Client: How does this antibody Fv sit on its target, the phycobilisome degradation protein NblA from Oscillatoriales?

Target: MEIQGDRLSTEQLVERILLSGEVSRIDREQLKLALLNDSITEKELVLIEQVLDRVRKGLLNIVDKNSI

Starting design: VH: EVQLLESGGGLVQPGGSLRLSCAASGFTLEDYDMSWVRQAPGKGLEWVSAILWVLDLTYYADSVKGRFTISRDNSKNTLYLQMNSLRAEDTAVYYCARGEDPYHWEPGLWGRGTLVTVSS VL: QSVLTQPPSVSAAPGQKVTISCSGSSSNFGGKDVSWYQQLPGTAPKLLIYDNNKRPSGIPDRFSGSKSGTSATLGITGLQTGDEADYYCGTRLTIRKPLVFGGGTKLTVL

Predicted starting complex, target first:
């Protein structure tokens, strides 16, 4: 069953994040939706994990942390 | 001072429920990766559950999935573990643990643990 | 059981050095960072090493770590009787399994 997700593929989303160097609240919501998708591929998991690892290492900036 | 304090452990029968609490002080709990780690008597460390702050996602070990629920109350700076359908093999000291800093998953801060005993 | 393999026990005399190994497979430990934990009898674990070789504040430099490929090592020099404890390695397998421990190694200081 196809569930309406974001318009960007996980690969396109990750590429945009890596190019910008920033992870917004909207980006985090989109990554969360991808991870919760039962059809997520191993390749997509690896891509999302790379983003999170770079955040952990200070190589990407979290913008609007908590958004509050 | 930075610390974690677990509570809510005790003796419970198989099939019963308990809610563990972990009160955080000296830091904002929601800014860190948080975990529950347990240790059965005489055994090694076993990860149970985590909240990863970046995506605000919760994860569970296969042995507890569907029975345990990790949650937090940011207004009380407190982490919880709701444990349902308890089994003898859930008997352990349960530790609350916080990532070393906001960007490191490795738990650098641990509570003293709370004992859960599941026995008839 | 444990995805990461540690020897069940090691021993050495006071003043000596000892190493504790931690190994996994290429898929579960290759390219992954290791952390090390000390658990003194009757106490909670304490982080000794993270990011393979970094010490948190307050951990003496006689504790050291390294990782190469699928194998990691905790080194302890100048052994003291107070170092007698259980030692665990840990890693993150995936974002869905964010904390996995080895089976533990009991260090006896004779």
């Amino acid at each position: 069953m196809e569930i309406q997700g974001d318009r960007l593929s996980t690969e396109q989303l990750v590429e945009r994040i890596l190019l910008s160097g920033e992870v917004s609240r909207i980006d985090r919501e989109q990554l969360k939706l991808a991870l919760l998708n039962d059809s997520i591929t191993e390749k997509e998991l690896v891509l999302i994990e790379q983003v999170l690892d770079r955040v952990r290492k200070g190589l990407l900036n979290i913008v609007d942390k908590n958004s509050i | 001072e930075v610390q974690l304090l677990e509570s809510g452990g005790g003796l419970v029968q198989p099939g019963g429920s308990l809610r563990l609490s972990c009160a955080a002080s000296g830091f904002t709990l929601e800014d860190y990766d948080m975990s529950w780690v347990r240790q059965a008597p005489g055994k090694g460390l076993e990860w149970v559950s985590a909240i990863l702050w970046v995506l605000d996602l919760t994860y569970y070990a296969d042995s507890v999935k569907g029975r345990f629920t990790i949650s937090r109350d940011n207004s009380k700076n407190t982490l919880y573990l709701q444990m349902n359908s308890l089994r003898a093999e859930d008997t352990a000291v349960y530790y609350c643990a916080r990532g070393e800093d906001p960007y490191h998953w490795e738990p650098g801060l641990w509570g003293r643990g709370t004992l859960v005993t599941v026995s008839s | 059981q444990s995805v990461l393999t540690q020897p069940p026990s090691v021993s050495a005399a006071p003043g000596q050095k000892v190493t504790i190994s931690c190994s996994g497979s290429s898929s579960n430990f290759g390219g992954k960072d290791v952390s090390w934990y000390q658990q003194l009898p009757g106490t909670a674990p304490k982080l000794l090493i993270y990011d393979n070789n970094k010490r948190p504040s307050g951990i003496p430099d006689r504790f050291s770590g390294s990782k190469s490929g699928t194998s990691a090592t905790l080194g302890i020099t100048g052994l003291q009787t107070g170092d007698e404890a259980d030692y665990y390695c840990g890693t993150r397998l995936t974002i869905r399994k964010p904390l996995v421990f080895g089976g533990g190694t009991k260090l006896t200081v004779l």

Consultant: Heavy CDR-H2 residues Val54, Leu55 and Leu57 lie against the target's helices, around Arg28, Leu31, Lys32, Leu35, Leu36 and Leu52. Heavy Tyr103 and Trp105 meet target Arg56, while light Ile95 touches target Glu49 and Leu52. Numbering is sequential along each chain. Every structure and every gain, loss or neutral effect here is computed, not measured.

Client: What happens with heavy p.Pro102Leu?

Consultant: It is predicted to be tolerated, without improvement, so it is dropped. Neither side chain holds a lasting target contact at this CDR-H3 position.

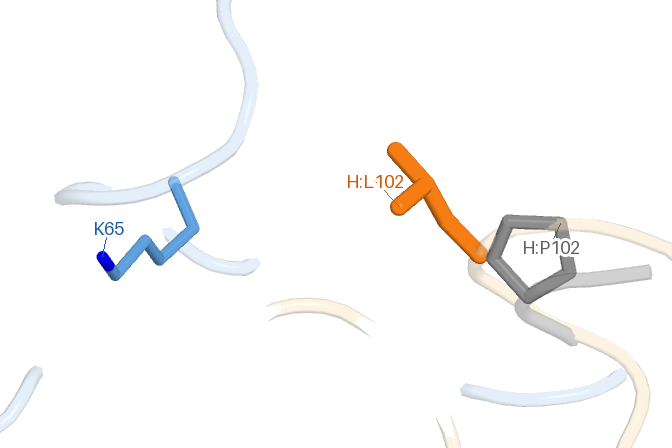
Heavy p.Pro102Leu with target Lys65, showing the old side chain in gray, the new in orange and the target in blue. Here and below, any dashes link polar atoms that lie close in one sampled model; the text follows the consensus of the predictions, so the two can differ.

Client: And heavy p.Trp53Asp/p.Leu55Asn with light p.Lys32Tyr?

Consultant: The combination is predicted to be severely damaging. Heavy Trp53 rests on target Lys65, heavy Leu55 on target Arg28, Leu31 and Leu52, and light Lys32 grazes target Glu49. The variant has no reliable pose. Losing nonpolar surface may explain it, though no substitution is isolated.

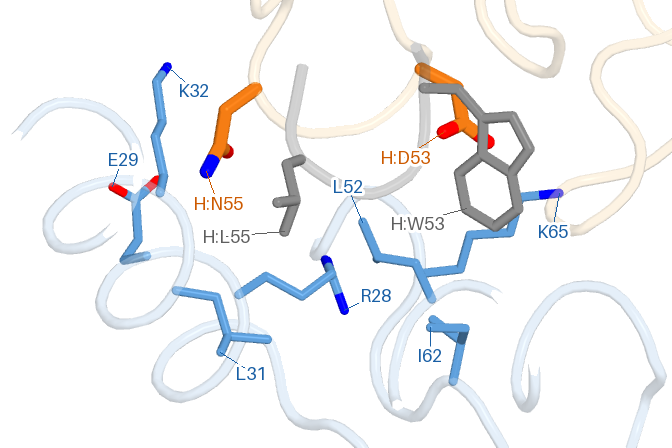
Heavy p.Trp53Asp/p.Leu55Asn overlaid on the earlier pose, with target Arg28, Leu31, Leu52 and Lys65.

Client: Heavy p.Leu55Trp with light p.Ile95Val?

Consultant: This pair is predicted to be tolerated but no better. Heavy Trp55 keeps the leucine's partners and adds target Lys32, while light Val95 retains target Glu49 and Leu52. The pose shifts and heavy Val54 loses a backbone hydrogen bond, perhaps offsetting the gains.

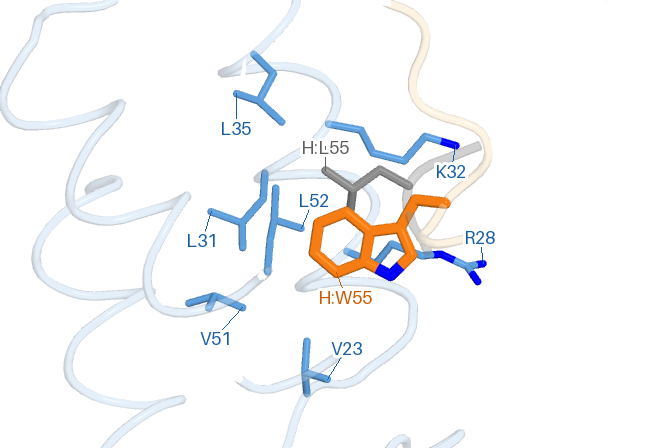
Heavy p.Leu55Trp among target Arg28, Leu31, Lys32 and Leu52.

Client: What about heavy p.Leu57Lys?

Consultant: Severe damage is predicted, and the placement becomes uncertain. The leucine nestles against target Lys32, Leu35 and Leu36. A positive charge probably suits neither the leucines nor the neighboring lysine.

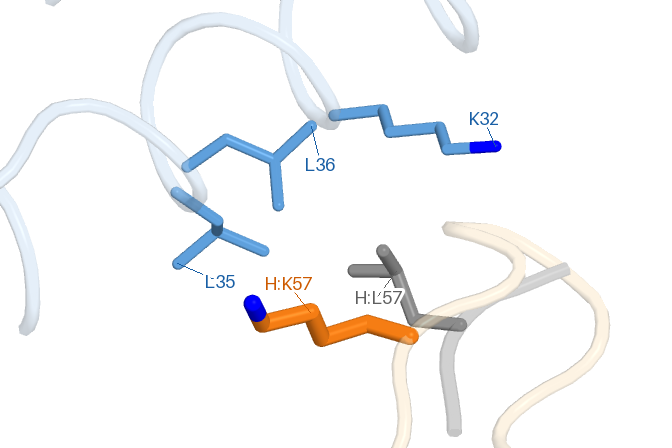
Heavy p.Leu57Lys beside target Lys32, Leu35 and Leu36.

Client: Heavy p.Trp53Phe?

Consultant: That is predicted to be damaging. Tryptophan leans on target Lys65, whereas phenylalanine yields no dependable pose. The contacts don't explain why such a conservative change fares poorly.

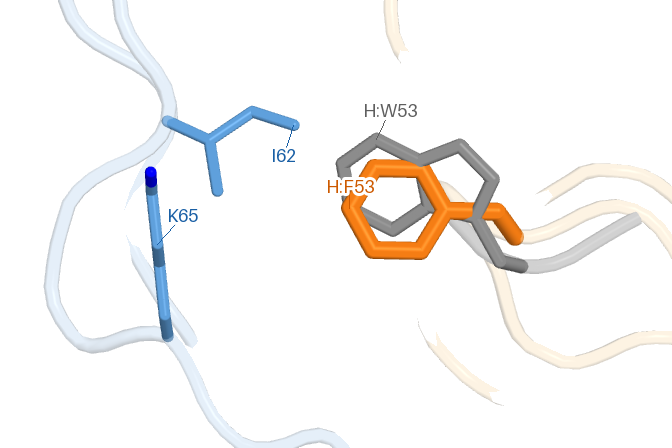
Heavy p.Trp53Phe with target Ile62 and Lys65.

Client: Heavy p.Tyr59Asp with light p.Ile95Phe?

Consultant: They are predicted to be neutral together, so the starting design stays. Heavy position 59 has no stable contact either way. Light Phe95 additionally reaches target Leu35, but heavy Tyr103 leaves target Val55.

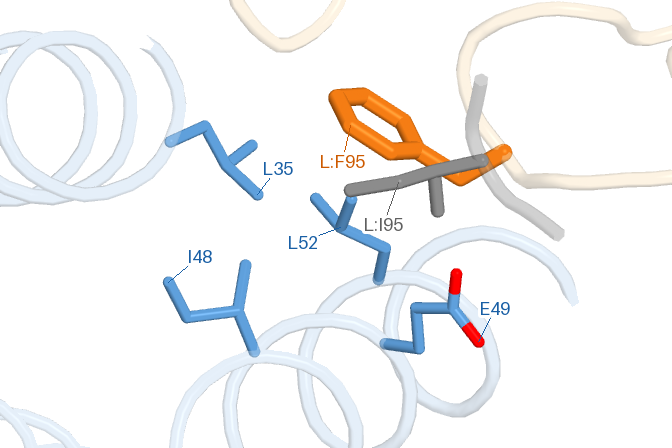
Light p.Ile95Phe with target Leu35, Ile48, Glu49 and Leu52.

Client: How does heavy p.Val54Phe fare?

Consultant: It is predicted to be advantageous and gives the best design so far. Valine's side chain reaches only target Leu52. Phenylalanine keeps that and the backbone hydrogen bond to target Arg28, and packs against target Val23, Arg28, Leu31, Val51, Val55 and Ile62. The ring apparently fills a hydrophobic pocket, outweighing contacts lost by heavy Tyr103.

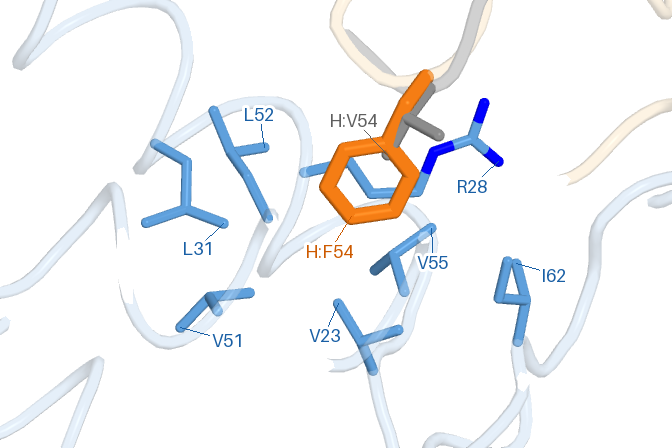
Heavy p.Val54Phe among target Val23, Arg28, Leu31, Val51, Leu52, Val55 and Ile62.

Client: From there, heavy p.Phe54Thr/p.Asp56Pro/p.Leu57Trp?

Consultant: This trial is predicted to be highly damaging, with no settled pose. It removes the pocket-filling ring, enlarges the side chain facing target Leu35 and Leu36, and puts proline where the backbone hydrogen-bonds to target Lys32. Any of these could contribute.

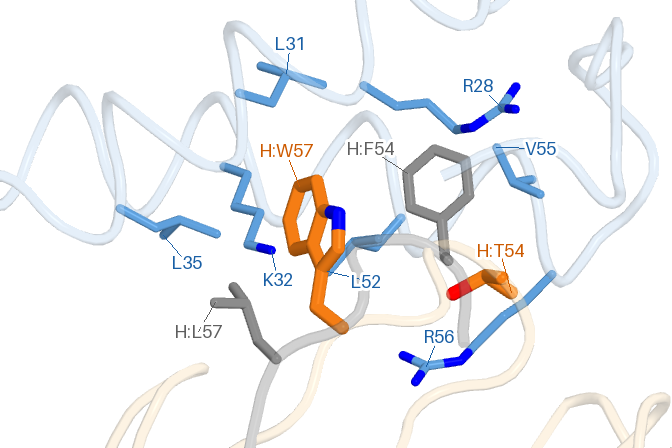
Heavy p.Phe54Thr/p.Leu57Trp with target Arg28, Leu31, Lys32, Leu35 and Leu52.

Client: And heavy p.Asp31Leu/p.Phe54Lys/p.Leu57Lys?

Consultant: The prediction is again severely damaging, without a trustworthy pose. Heavy Asp31 only brushes target Lys65, so the likelier cause is charge replacing two hydrophobic contacts. Heavy p.Leu57Lys is already harmful alone.

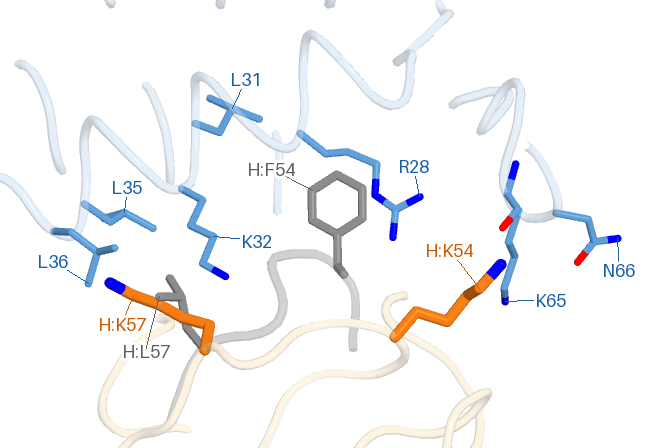
Heavy p.Phe54Lys/p.Leu57Lys overlaid on the earlier pose, with target Arg28, Leu31, Lys32, Leu35 and Leu36.

Client: Heavy p.Leu55Val/p.His104Ser?

Consultant: The pair is predicted to be advantageous, and both carry forward. Heavy position 55 trades target Arg28 and Leu31 for Leu35, while heavy Trp53 now packs against target Arg28. Heavy position 104 gives up a faint contact with target Arg56, and light Arg92 loses its salt bridge to target Asp53. CDR-H2 may sit better, but neither substitution can be credited alone.

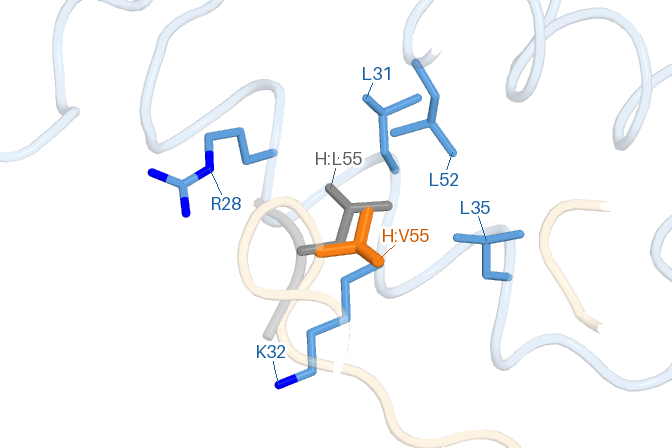
Heavy p.Leu55Val with target Arg28, Leu31, Lys32 and Leu35.

Client: What does heavy p.Phe54Gly do?

Consultant: On its own, it is predicted to be severely damaging. Glycine has no side chain for the pocket around target Val23, Val51, Leu52 and Val55, and no convincing pose remains. That suggests the ring anchors the interface.

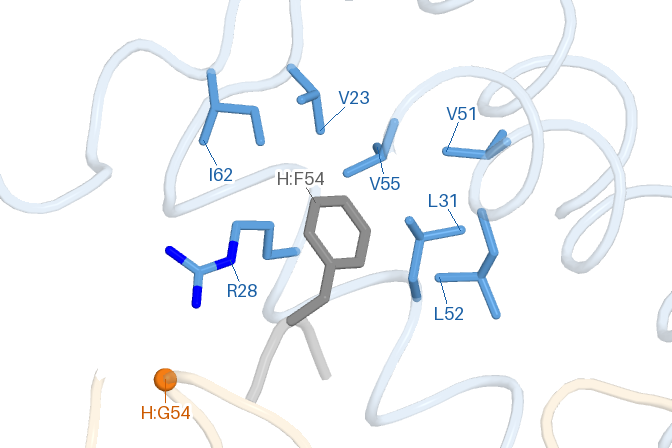
Heavy p.Phe54Gly overlaid on the earlier pose, with target Val23, Val51, Leu52 and Val55.

Client: Heavy p.Thr58Ala with light p.Arg92Tyr/p.Thr94Ser?

Consultant: These are predicted to be advantageous together, and all join the best design so far. In CDR-L3, light Arg92 scarcely meets target Leu52, whereas tyrosine packs against and hydrogen-bonds to target Glu49 and Arg56. Heavy position 58 stays out of steady contact, and light position 94 still skims target Glu49. Tyrosine is the plausible, unproven contributor, although heavy Glu106 and light Asp33 lose salt bridges to target Arg56.

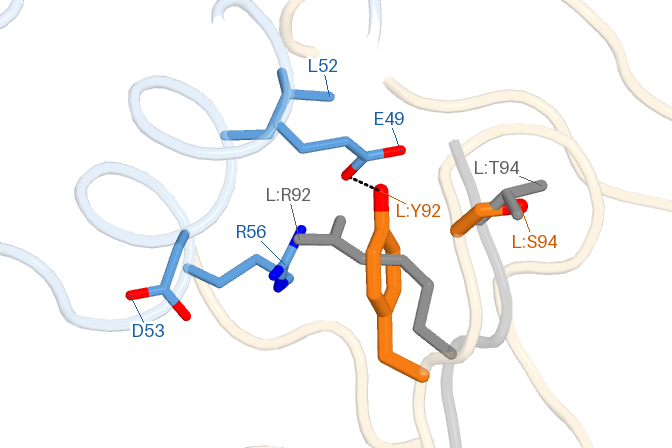
Light p.Arg92Tyr/p.Thr94Ser with target Glu49, Leu52, Asp53 and Arg56.

Client: Light p.Ile95Ser?

Consultant: It is predicted to be damaging and is not kept. Serine preserves the backbone hydrogen bond to target Glu49 and adds another hydrogen bond there, but loses isoleucine's packing against target Leu35 and Leu52. Since valine and phenylalanine are tolerated in earlier combinations, nonpolar contact seems to matter more.

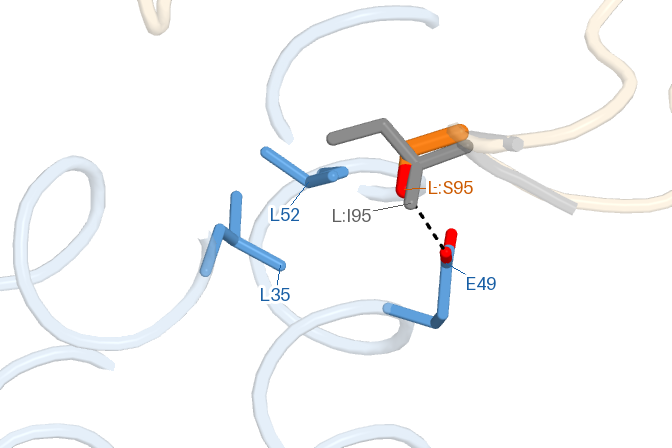
Light p.Ile95Ser with target Leu35, Glu49 and Leu52.

Client: Heavy p.Tyr59Trp?

Consultant: Little change is predicted, so it is tolerated but left out. Either ring only grazes target Leu35. Elsewhere, heavy Tyr103 regains contacts and heavy Asp33 forms a salt bridge to target Arg56, while heavy Phe54 loses target Ile62.

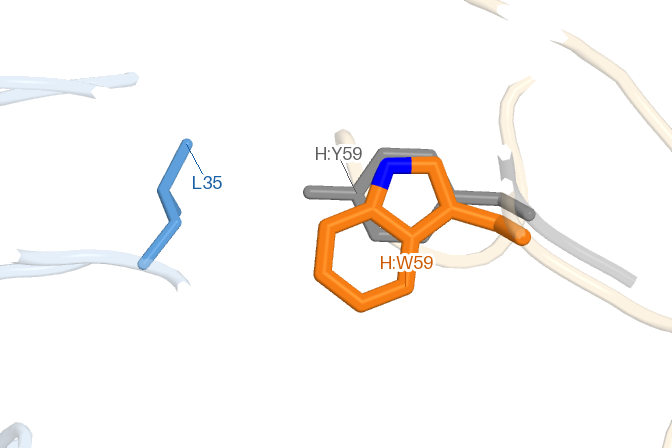
Heavy p.Tyr59Trp near target Leu35.

Client: And heavy p.Trp53Ile?

Consultant: This substitution is predicted to be advantageous and is kept. Isoleucine retains the backbone hydrogen bond to target Arg28 but sheds tryptophan's packing against target Arg28, Ile62 and Lys65. Heavy Val55 gains target Lys32, heavy Tyr103 gains target Val55, and light Tyr92 loses its hydrogen bond to target Arg56. The loop may settle better, but the contacts don't explain why isoleucine helps here when phenylalanine hurts the starting design.

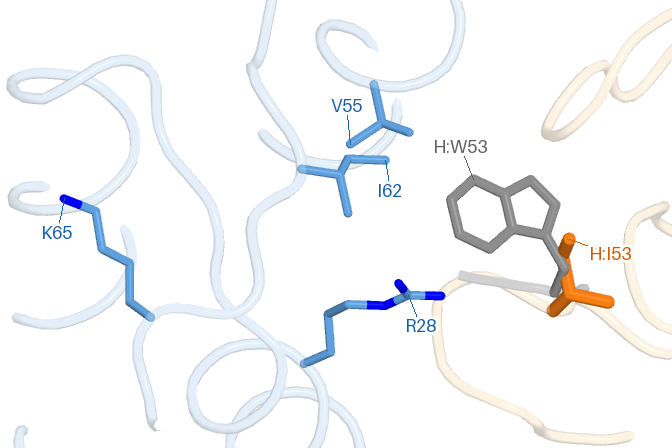
Heavy p.Trp53Ile with target Arg28, Val55, Ile62 and Lys65.

Client: Which design is best overall?

Consultant: The one carrying heavy p.Trp53Ile/p.Val54Phe/p.Leu55Val/p.Thr58Ala/p.His104Ser and light p.Arg92Tyr/p.Thr94Ser. It is predicted to be far better than the start, with a confidently modelled interface.

Final design: VH: EVQLLESGGGLVQPGGSLRLSCAASGFTLEDYDMSWVRQAPGKGLEWVSAILIFVDLAYYADSVKGRFTISRDNSKNTLYLQMNSLRAEDTAVYYCARGEDPYSWEPGLWGRGTLVTVSS VL: QSVLTQPPSVSAAPGQKVTISCSGSSSNFGGKDVSWYQQLPGTAPKLLIYDNNKRPSGIPDRFSGSKSGTSATLGITGLQTGDEADYYCGTYLSIRKPLVFGGGTKLTVL

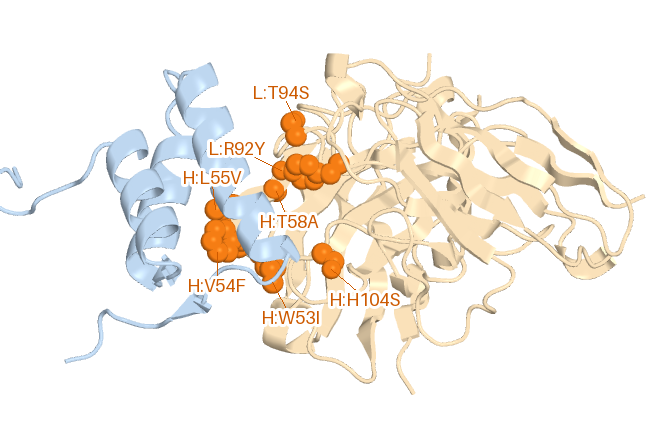
The final complex, with the target pale blue, the binder pale orange and side chains differing from the start as orange spheres.

Client: So what does this target want from a binder?

Consultant: The predictions favor a largely hydrophobic CDR-H2. Heavy Phe54 fills the pocket lined by target Val23, Leu31, Val51, Leu52 and Val55, and heavy Leu57 covers target Leu35 and Leu36. Compact, branched side chains suit heavy positions 53 and 55 in this setting, and the loop's backbone hydrogen-bonds to target Arg28 and Lys32.

Alongside, they favor a nonpolar light position 95 and probably tyrosine at light position 92, between target Glu49 and Arg56. Heavy Tyr103 and Trp105 cover target Val55 and Arg56, while heavy positions 59 and 102 offer little. The predictions argue against emptying the pocket at heavy position 54, putting lysine at heavy position 57, or trading hydrophobic packing at light position 95 for a hydrogen bond.